# Fitting a minibinder to ribonuclease H

## Along the first helix

We begin with a helical minibinder of 66 residues, its first helix lying across a ribonuclease H from Hymenoscyphus. Nothing here comes from a binding measurement: every structure and every effect is predicted.

Here is the target: MVYLIVAEIDGGCRGNNSKVQERIGAAGVVFRHRWGRKTEYSKFLPAAQDDEPKVTSNRAELEAVILALQKSIRKYERLRDPKPKVVVKISADSNYVVNCLRTWIIKWQENGFIKSNGKPVPNQDLIKQAVRLDKELQGYDTVKVKLRKVPREENTDADGLCNRVMDKNSGSKRN

And here is the starting design: DLEEEKLVYIADAEIGVNDFLEQNGKPPSSADKDLEEIREKILKAKSSKEIESLFSSFMKEWFKKQ

The two are predicted to dock like this:
């Protein structure tokens, strides 16, 4: 019998397409417990300043998987069993994060994070962080991490969390 | 395997309580006695049905007090 850590993730991004410097976002993670309770974690992504990377949907998705991996590591480390058998299941409604961490990373680690057109892979800072956390968690002999794409209709809690975070922290609310 | 099932339910209780404590800024040690009590009860259980009952009762009552 294997213990399951089950998480839904979403990354949200808002803003005018012509004003990318003003975009904001959120990362949301919803852990589902077997007894029906949910535990939510989130991070607001404020508009980029100066030379900071601009907020995009892809960056918000990467922030969400980073958060999910960090919290999964913490949950695992606080178990009293010295070698628990754990599967971490992370669901996202897009393929970007899954491809980054499971498919594209194979070539990127071999070629120094260069795209097929010779240009640098975007979001390398976050991709490298997510890969490091994934490797840390799977470095425990009895832990597996599964990432999968799910239909948007199966990811509504994480989407809703992102919207609430952006609503709370943005100038989109009326006075 | 009953012994593996016990460990899974003990882990469920630990994660659920620890997550709540973390999110509410409470020290991790504040539930140590409650978690040890449920651990001891589950380890003594003789069936899957008993494990499930002990777990469900603990989670319901622990979270009700919060």
């Amino acid at each position: 019998m294997v213990y399951l850590i089950v998480a839904e993730i979403d990354g949200g991004c808002r803003g005018n397409n012509s004003k990318v410097q003003e975009r904001i976002g959120a990362a949301g993670v919803v852990f589902r417990h077997r007894w029906g309770r949910k535990t939510e974690y989130s991070k607001f992504l404020p508009a980029a300043q100066d030379d900071e990377p601009k907020v995009t949907s892809n960056r918000a998705e990467l922030e969400a998987v980073i958060l999910a991996l960090q919290k999964s590591i913490r949950k695992y480390e606080r178990l009293r069993d010295p070698k628990p058998k754990v599967v971490v299941k992370i669901s996202a409604d897009s393929n970007y994060v899954v491809n980054c961490l499971r498919t594209w990373i194979i070539k990127w680690q071999e070629n120094g994070f260069i795209k097929s057109n010779g240009k640098p892979v975007p979001n390398q800072d976050l991709i490298k962080q997510a890969v490091r956390l994934d490797k840390e968690l799977q470095g425990y002999d009895t832990v597996k991490v599964k990432l999968r794409k799910v239909p948007r209709e199966e990811n509504t809690d994480a989407d809703g969390l992102c919207n609430r975070v952006m609503d709370k922290n943005s100038g989109s609310k009326r006075n | 395997d009953l012994e593996e099932e016990k460990l899974v339910y003990i882990a469920d209780a630990e994660i659920g309580v620890n997550d709540f404590l973390e999110q509410n800024g409470k020290p991790p040690s504040s539930a140590d006695k409650d978690l040890e009590e449920i651990r001891e009860k589950i380890l003594k259980a003789k069936s899957s049905k008993e494990i499930e009952s002990l777990f469900s009762s603990f989670m319901k009552e622990w979270f009700k007090k919060q």

On helix 1, the binder's Ala11, Asp12 and Ile15 gather around the target's Tyr3, while its Asp19 and Glu22 pair with the target's Lys75 and Arg74. Helix 2 offers acidic side chains to the target's Arg80, and helix 3 covers the target's Trp35 and Arg37. We compare each variant with the reference, the best design so far.

## Around the target's Arg34, Arg37 and Tyr41

Now, when it comes to p.Phe63Ala, predicted binding gets worse. The binder's Phe63, on helix 3, rests against the target's Arg37, and alanine presumably cannot replace that broad ring. The variant has no reliable placement on the target, and we keep the starting design.

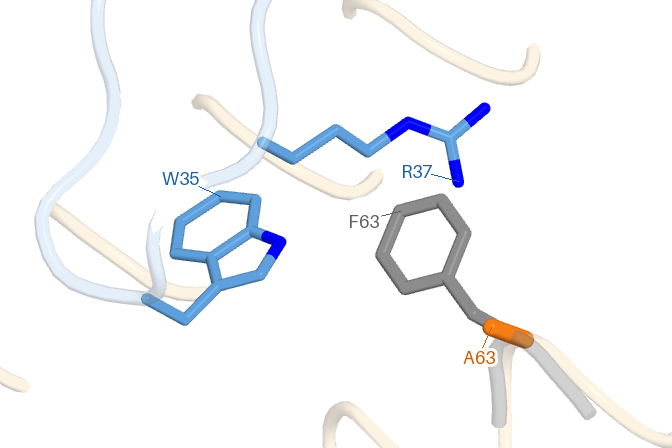
Here is p.Phe63Ala beside the target's Trp35 and Arg37, with the old side chain gray, the new one orange and target residues blue. Dashes in these pictures mark polar contacts in a single prediction; the discussion ignores those that don't recur across predictions.

For the p.Gln23Asn variant, predicted affinity falls. The binder's Gln23, late in helix 1, touches the target's Thr39 and Tyr41 and hydrogen-bonds to the backbone of its Glu40. Asparagine carries the same amide on a shorter stem, so it may not reach, though we have no trustworthy pose to check. Glutamine stays.

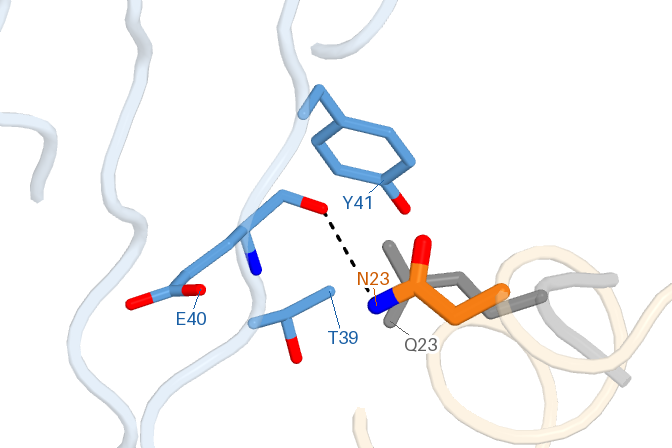
We see p.Gln23Asn with the target's Thr39, Glu40 and Tyr41.

We class the predicted affinity of p.Tyr9Ile/p.Asp12Glu/p.Gly16Gln as improved. On helix 1, Ile9 still leans on the target's Arg34, without tyrosine's hydrogen bond. The binder's longer Glu12 keeps the bond to the target's Tyr3 and trades a salt bridge with Arg34 for a hydrogen bond to its backbone. The binder's Gln16 lies against the target's His33 and Arg37, where glycine offered little.

Elsewhere, the binder's Glu52 pairs with that same Arg34, and its Met59 leaves the target's Trp35. We cannot credit any one mutation, and all three enter the new reference.

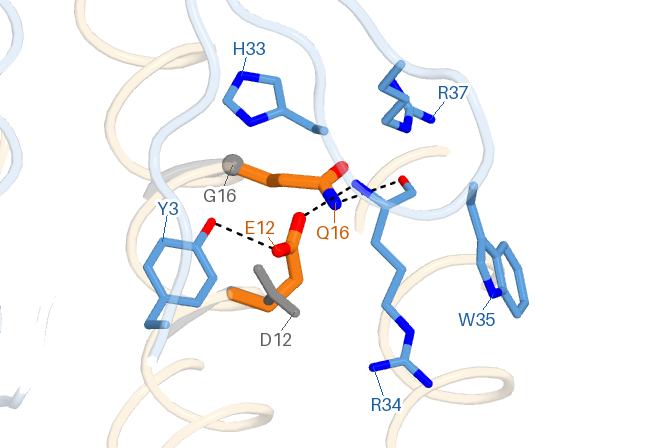
Here are p.Asp12Glu/p.Gly16Gln and the target's Tyr3, His33, Arg34, Trp35 and Arg37.

If we introduce p.Glu5Lys/p.Val8Asn/p.Glu22Lys, the predicted verdict is severe impairment, with no dependable pose. In the reference's helix 1, Glu5 has no lasting partner, Val8 touches the target's Met1, and Glu22 bonds to the target's Tyr41, Lys71 and Arg74. A lysine facing those positive charges could be repelled, but the other mutations may contribute. We keep none.

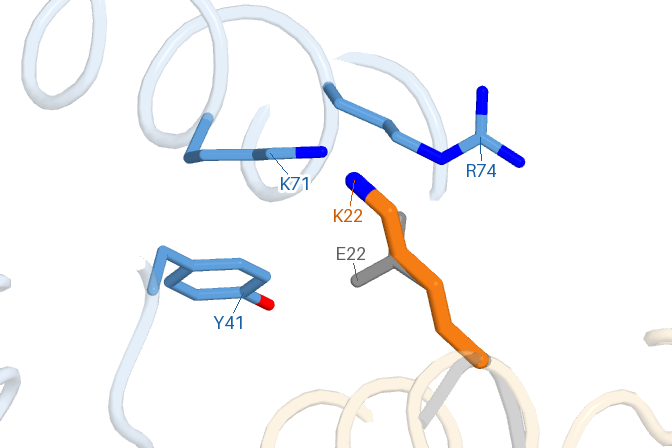
With the variant laid onto the earlier pose, p.Glu22Lys appears beside the target's Tyr41, Lys71 and Arg74.

## Around the target's His33 and Tyr3

With p.Glu4Ala/p.Asp19Met/p.Glu52Lys, the binder is predicted to grip about the same. Its Ala4 only grazes the target's Met1, and its Lys52 loses the pairing with the target's Arg34. Its Met19 gives up aspartate's hydrogen bonds and salt bridge but nestles among the target's Phe31, His33, Thr39 and Lys75. Perhaps packing offsets the lost polar contacts. The reference stands.

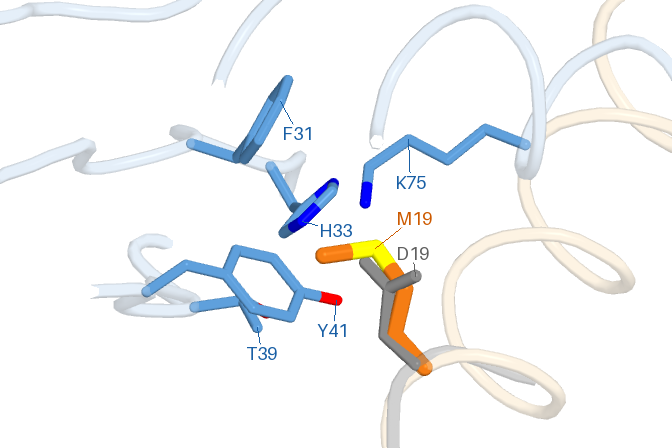
Here p.Asp19Met sits among the target's Phe31, His33, Thr39, Tyr41 and Lys75.

When it comes to p.Leu7His/p.Gln16Glu/p.Glu52Val, modelled binding gets much worse. The binder's His7 merely brushes the target's Asp81, and its Glu16 gains a salt bridge with the target's Arg37. Its Val52 loses the bridge to the target's Arg34, but so did Lys52 in a variant that held level. The contacts don't explain so large a drop, and we discard the variant.

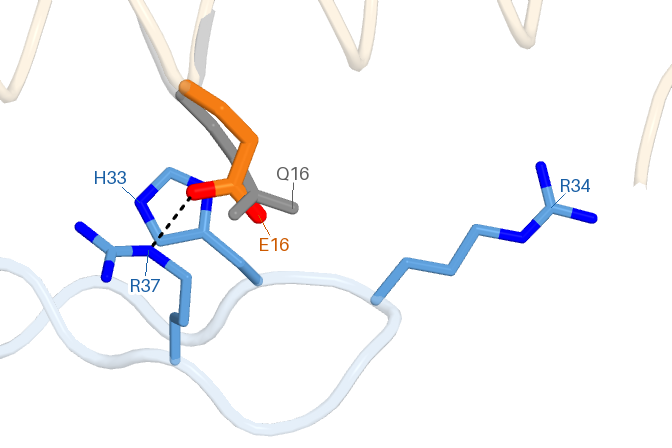
We see p.Gln16Glu with the target's His33, Arg34 and Arg37.

For the p.Ile15Tyr/p.Gln23His/p.Phe63Tyr variant, computed affinity falls sharply. The binder's Ile15 fits against the target's Tyr3 and Leu79, where tyrosine may be too bulky. Its His23 might miss the backbone of the target's Glu40, and its Tyr63 adds a hydroxyl to the ring that met the target's Arg37. Without a credible pose these remain guesses, and the reference stays.

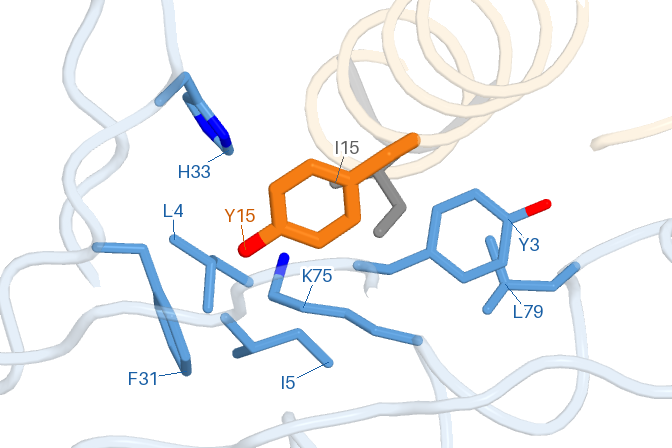
Here is p.Ile15Tyr amid the target's Tyr3, Leu4, Ile5, Phe31, His33, Lys75 and Leu79.

We class the predicted affinity of p.Glu4Leu/p.Glu12Tyr/p.Gln23Lys as compromised. The binder's Tyr12 still touches the target's Tyr3 and Arg34 but hydrogen-bonds to neither. Its Lys23 keeps the bond to the target's Glu40 backbone while losing the neighbouring Tyr41, and its Leu4 scarcely reaches the target's Met1. The missing hydrogen bonds are one plausible cause. Nothing carries forward.

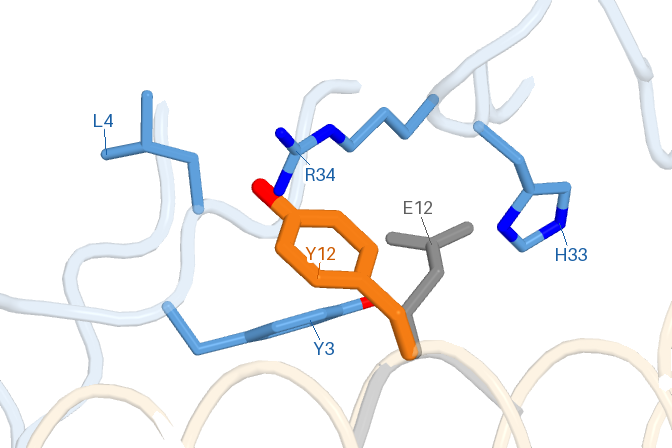
We see p.Glu12Tyr with the target's Tyr3, Leu4, His33 and Arg34.

## The target's Leu79 and amino terminus

If p.Glu14Lys is introduced, the predicted verdict is improvement. Midway along helix 1, Glu14 held the target's Arg80 through a salt bridge and a bond to its backbone. Lysine instead lies along the target's Leu79 and hydrogen-bonds to that backbone. The binder's Leu7 and Val8 also gain packing, although its Ile9, Glu22 and Gln23 lose contacts.

Notice that giving up a salt bridge can pay, perhaps because lysine's long stem suits leucine while its amine suits a backbone carbonyl. This becomes the reference.

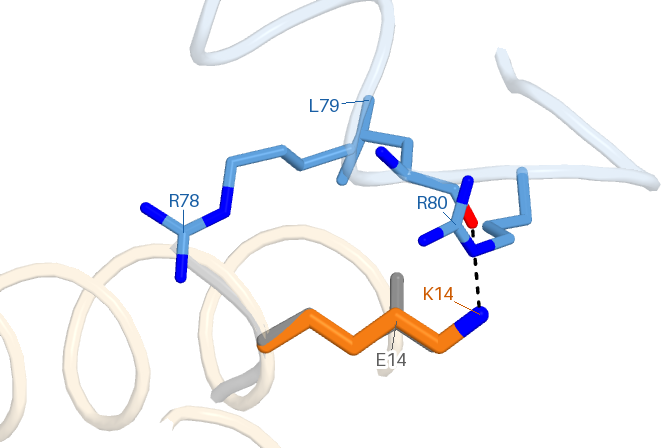
Here is p.Glu14Lys beside the target's Arg78, Leu79 and Arg80.

With p.Ala11Leu, the binder is expected to grip far worse. Its Ala11 tucks against the target's Tyr3, Leu79 and Pro84. Leucine exchanges the Leu79 contact for the target's Met1, while the binder's Glu4 loses its hydrogen bond there. This lone mutation suggests a tight spot, where extra bulk disturbs the seating of the helix. We keep alanine.

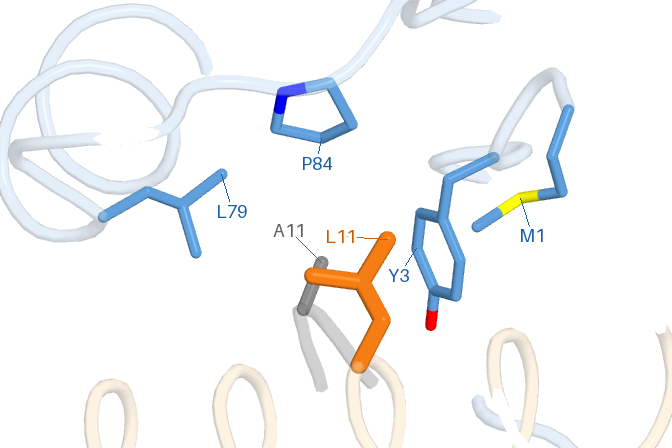
We see p.Ala11Leu with the target's Met1, Tyr3, Leu79 and Pro84.

Now, when it comes to p.Val8Thr/p.Phe55Pro/p.Ser56Thr, predicted binding stays about where it was. The binder's Thr8 leaves the target's first three residues and just skims its Arg34. On helix 3, Pro55 keeps the target's Trp35 but loses Arg34, and Thr56 hardly meets the tryptophan that serine touched. The binder shifts, and new packing by its Leu7, Ile9 and Ile10 may compensate. The reference is unchanged.

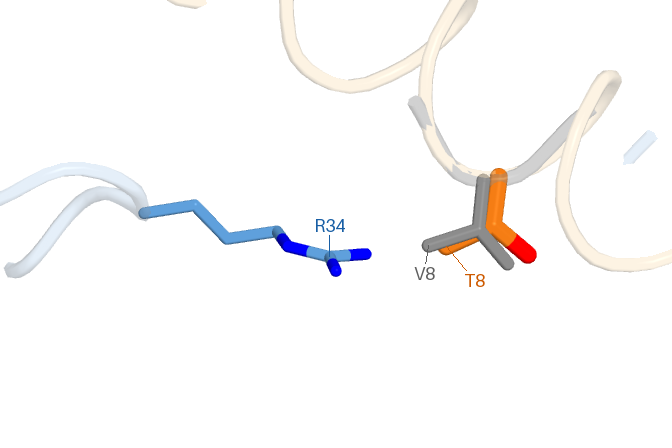
With the old binder laid onto the new pose, p.Val8Thr appears near the target's Arg34.

## From the target's Ile5 to its Arg78

For the p.Ile15Leu/p.Gln16Gly/p.Phe63His variant, predicted affinity rises. The binder's Leu15, branched differently from isoleucine, keeps the target's Tyr3 and Ile5 but releases Lys75 and Leu79. Its Gly16 surrenders nearly all of glutamine's contacts, and its His63 meets the target's Trp35 instead of Arg37.

The pose moves, and the binder's Lys14 now touches the target's Tyr3 and forms a salt bridge with its Asp81. That reseating may explain the gain, though we cannot separate the mutations. All three join the reference.

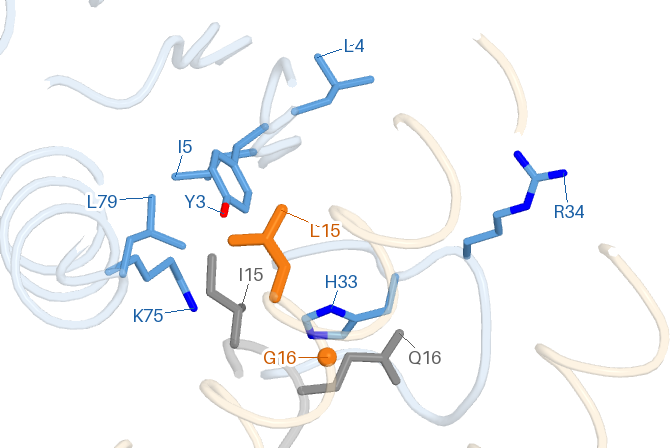
Here are p.Ile15Leu/p.Gln16Gly and the target's Tyr3, Leu4, Ile5, His33, Arg34, Lys75 and Leu79.

We class the computed affinity of p.Lys14Glu/p.Asp19Thr/p.Glu22Tyr as badly compromised, and no convincing pose emerges. Each mutation removes a charge that helix 1 had paired with the target: Lys14 with Asp81, Asp19 with Lys75, and Glu22 with Arg74 and Arg78. Losing them together probably costs too much, and we keep the reference.

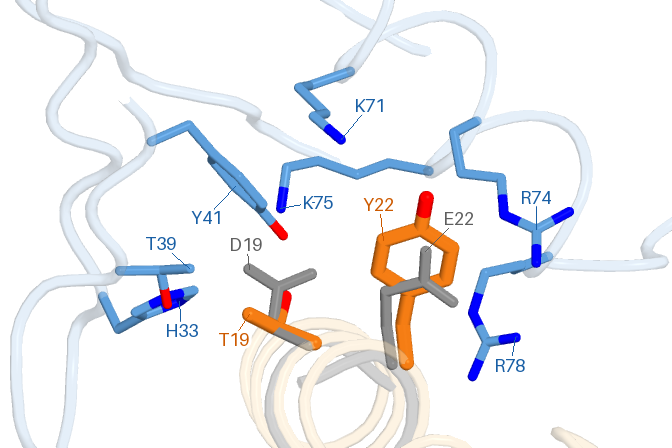
With the variant laid onto the earlier pose, p.Asp19Thr/p.Glu22Tyr appears among the target's His33, Thr39, Tyr41, Lys71, Arg74, Lys75 and Arg78.

If we introduce p.Ile9Phe/p.Ala11Gly/p.Asn18His, the predicted verdict is heavy impairment. The binder's Phe9 still rests on the target's Arg34, but its Gly11 nearly lets go of the target's Met1 and Tyr3. Its His18 stays against the target's Arg78 without asparagine's side-chain bond to that backbone, and its Lys26, Pro28 and Glu52 lose contacts. Glycine may also loosen the helix, though no single cause is isolated. We set these aside.

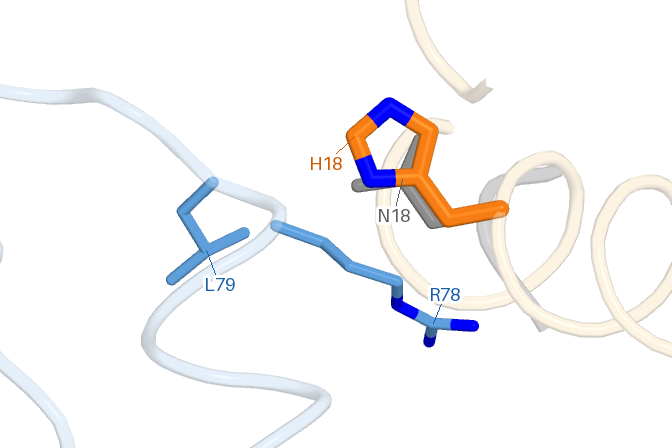
We see p.Asn18His with the target's Arg78 and Leu79.

With p.Leu15Ala/p.Pro28Ala/p.Ser29Leu, the modelled grip is much weaker, and the binder's placement is uncertain. Alanine probably cannot fill leucine's space against the target's Tyr3 and Ile5. On helix 2, we also remove the proline ring that met the target's Arg78 and Arg80, and enlarge a serine that only brushed Arg80. Any of these could contribute, and the reference remains.

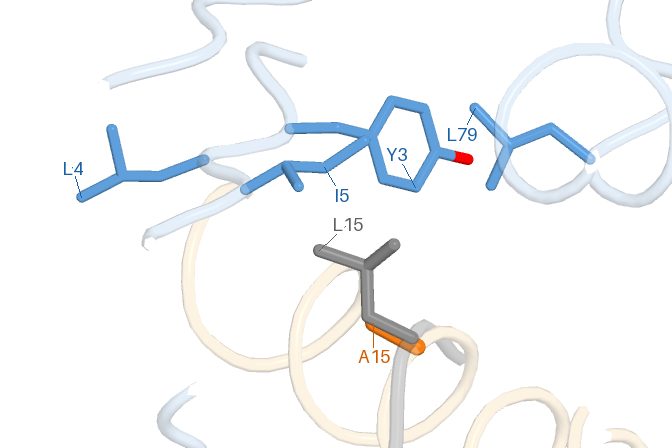
With the variant laid onto the earlier pose, p.Leu15Ala appears beside the target's Tyr3, Leu4, Ile5 and Leu79.

## The whole interface

Our best design carries p.Tyr9Ile/p.Asp12Glu/p.Glu14Lys/p.Ile15Leu/p.Phe63His, with position 16 back at glycine. Its interface is confidently modelled, and it is predicted to bind far better than the start.

Here is its sequence: DLEEEKLVIIAEAKLGVNDFLEQNGKPPSSADKDLEEIREKILKAKSSKEIESLFSSFMKEWHKKQ

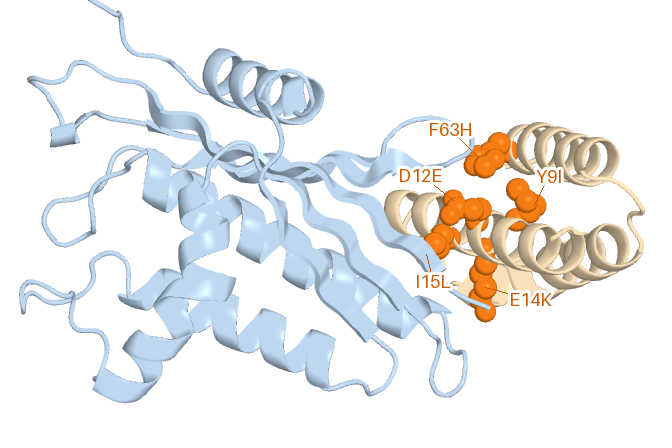
The final complex shows the target in pale blue, the binder in pale orange and side chains that differ from the start as orange spheres.

So what does this target want? The predictions favor a binder helix with a small alanine at 11 and an aliphatic side chain at 15, both against the target's Tyr3, and lysine at 14 beside the target's Leu79 and Asp81. Single mutations support positions 11 and 14, along with glutamine at 23 and a ring at 63 in the starting design.

Less directly, the predictions favor a binder with glutamate at 12, asparagine at 18 for the target's Arg78 backbone, and an acid at 22 facing the target's arginines. Binder positions 19 and 55 look more accommodating. The predictions argue against enlarging position 11 or shortening 23 or 63 and, from combined mutations only, against glycine at 11, tyrosine or alanine at 15, and stripping several paired charges from helix 1 at once.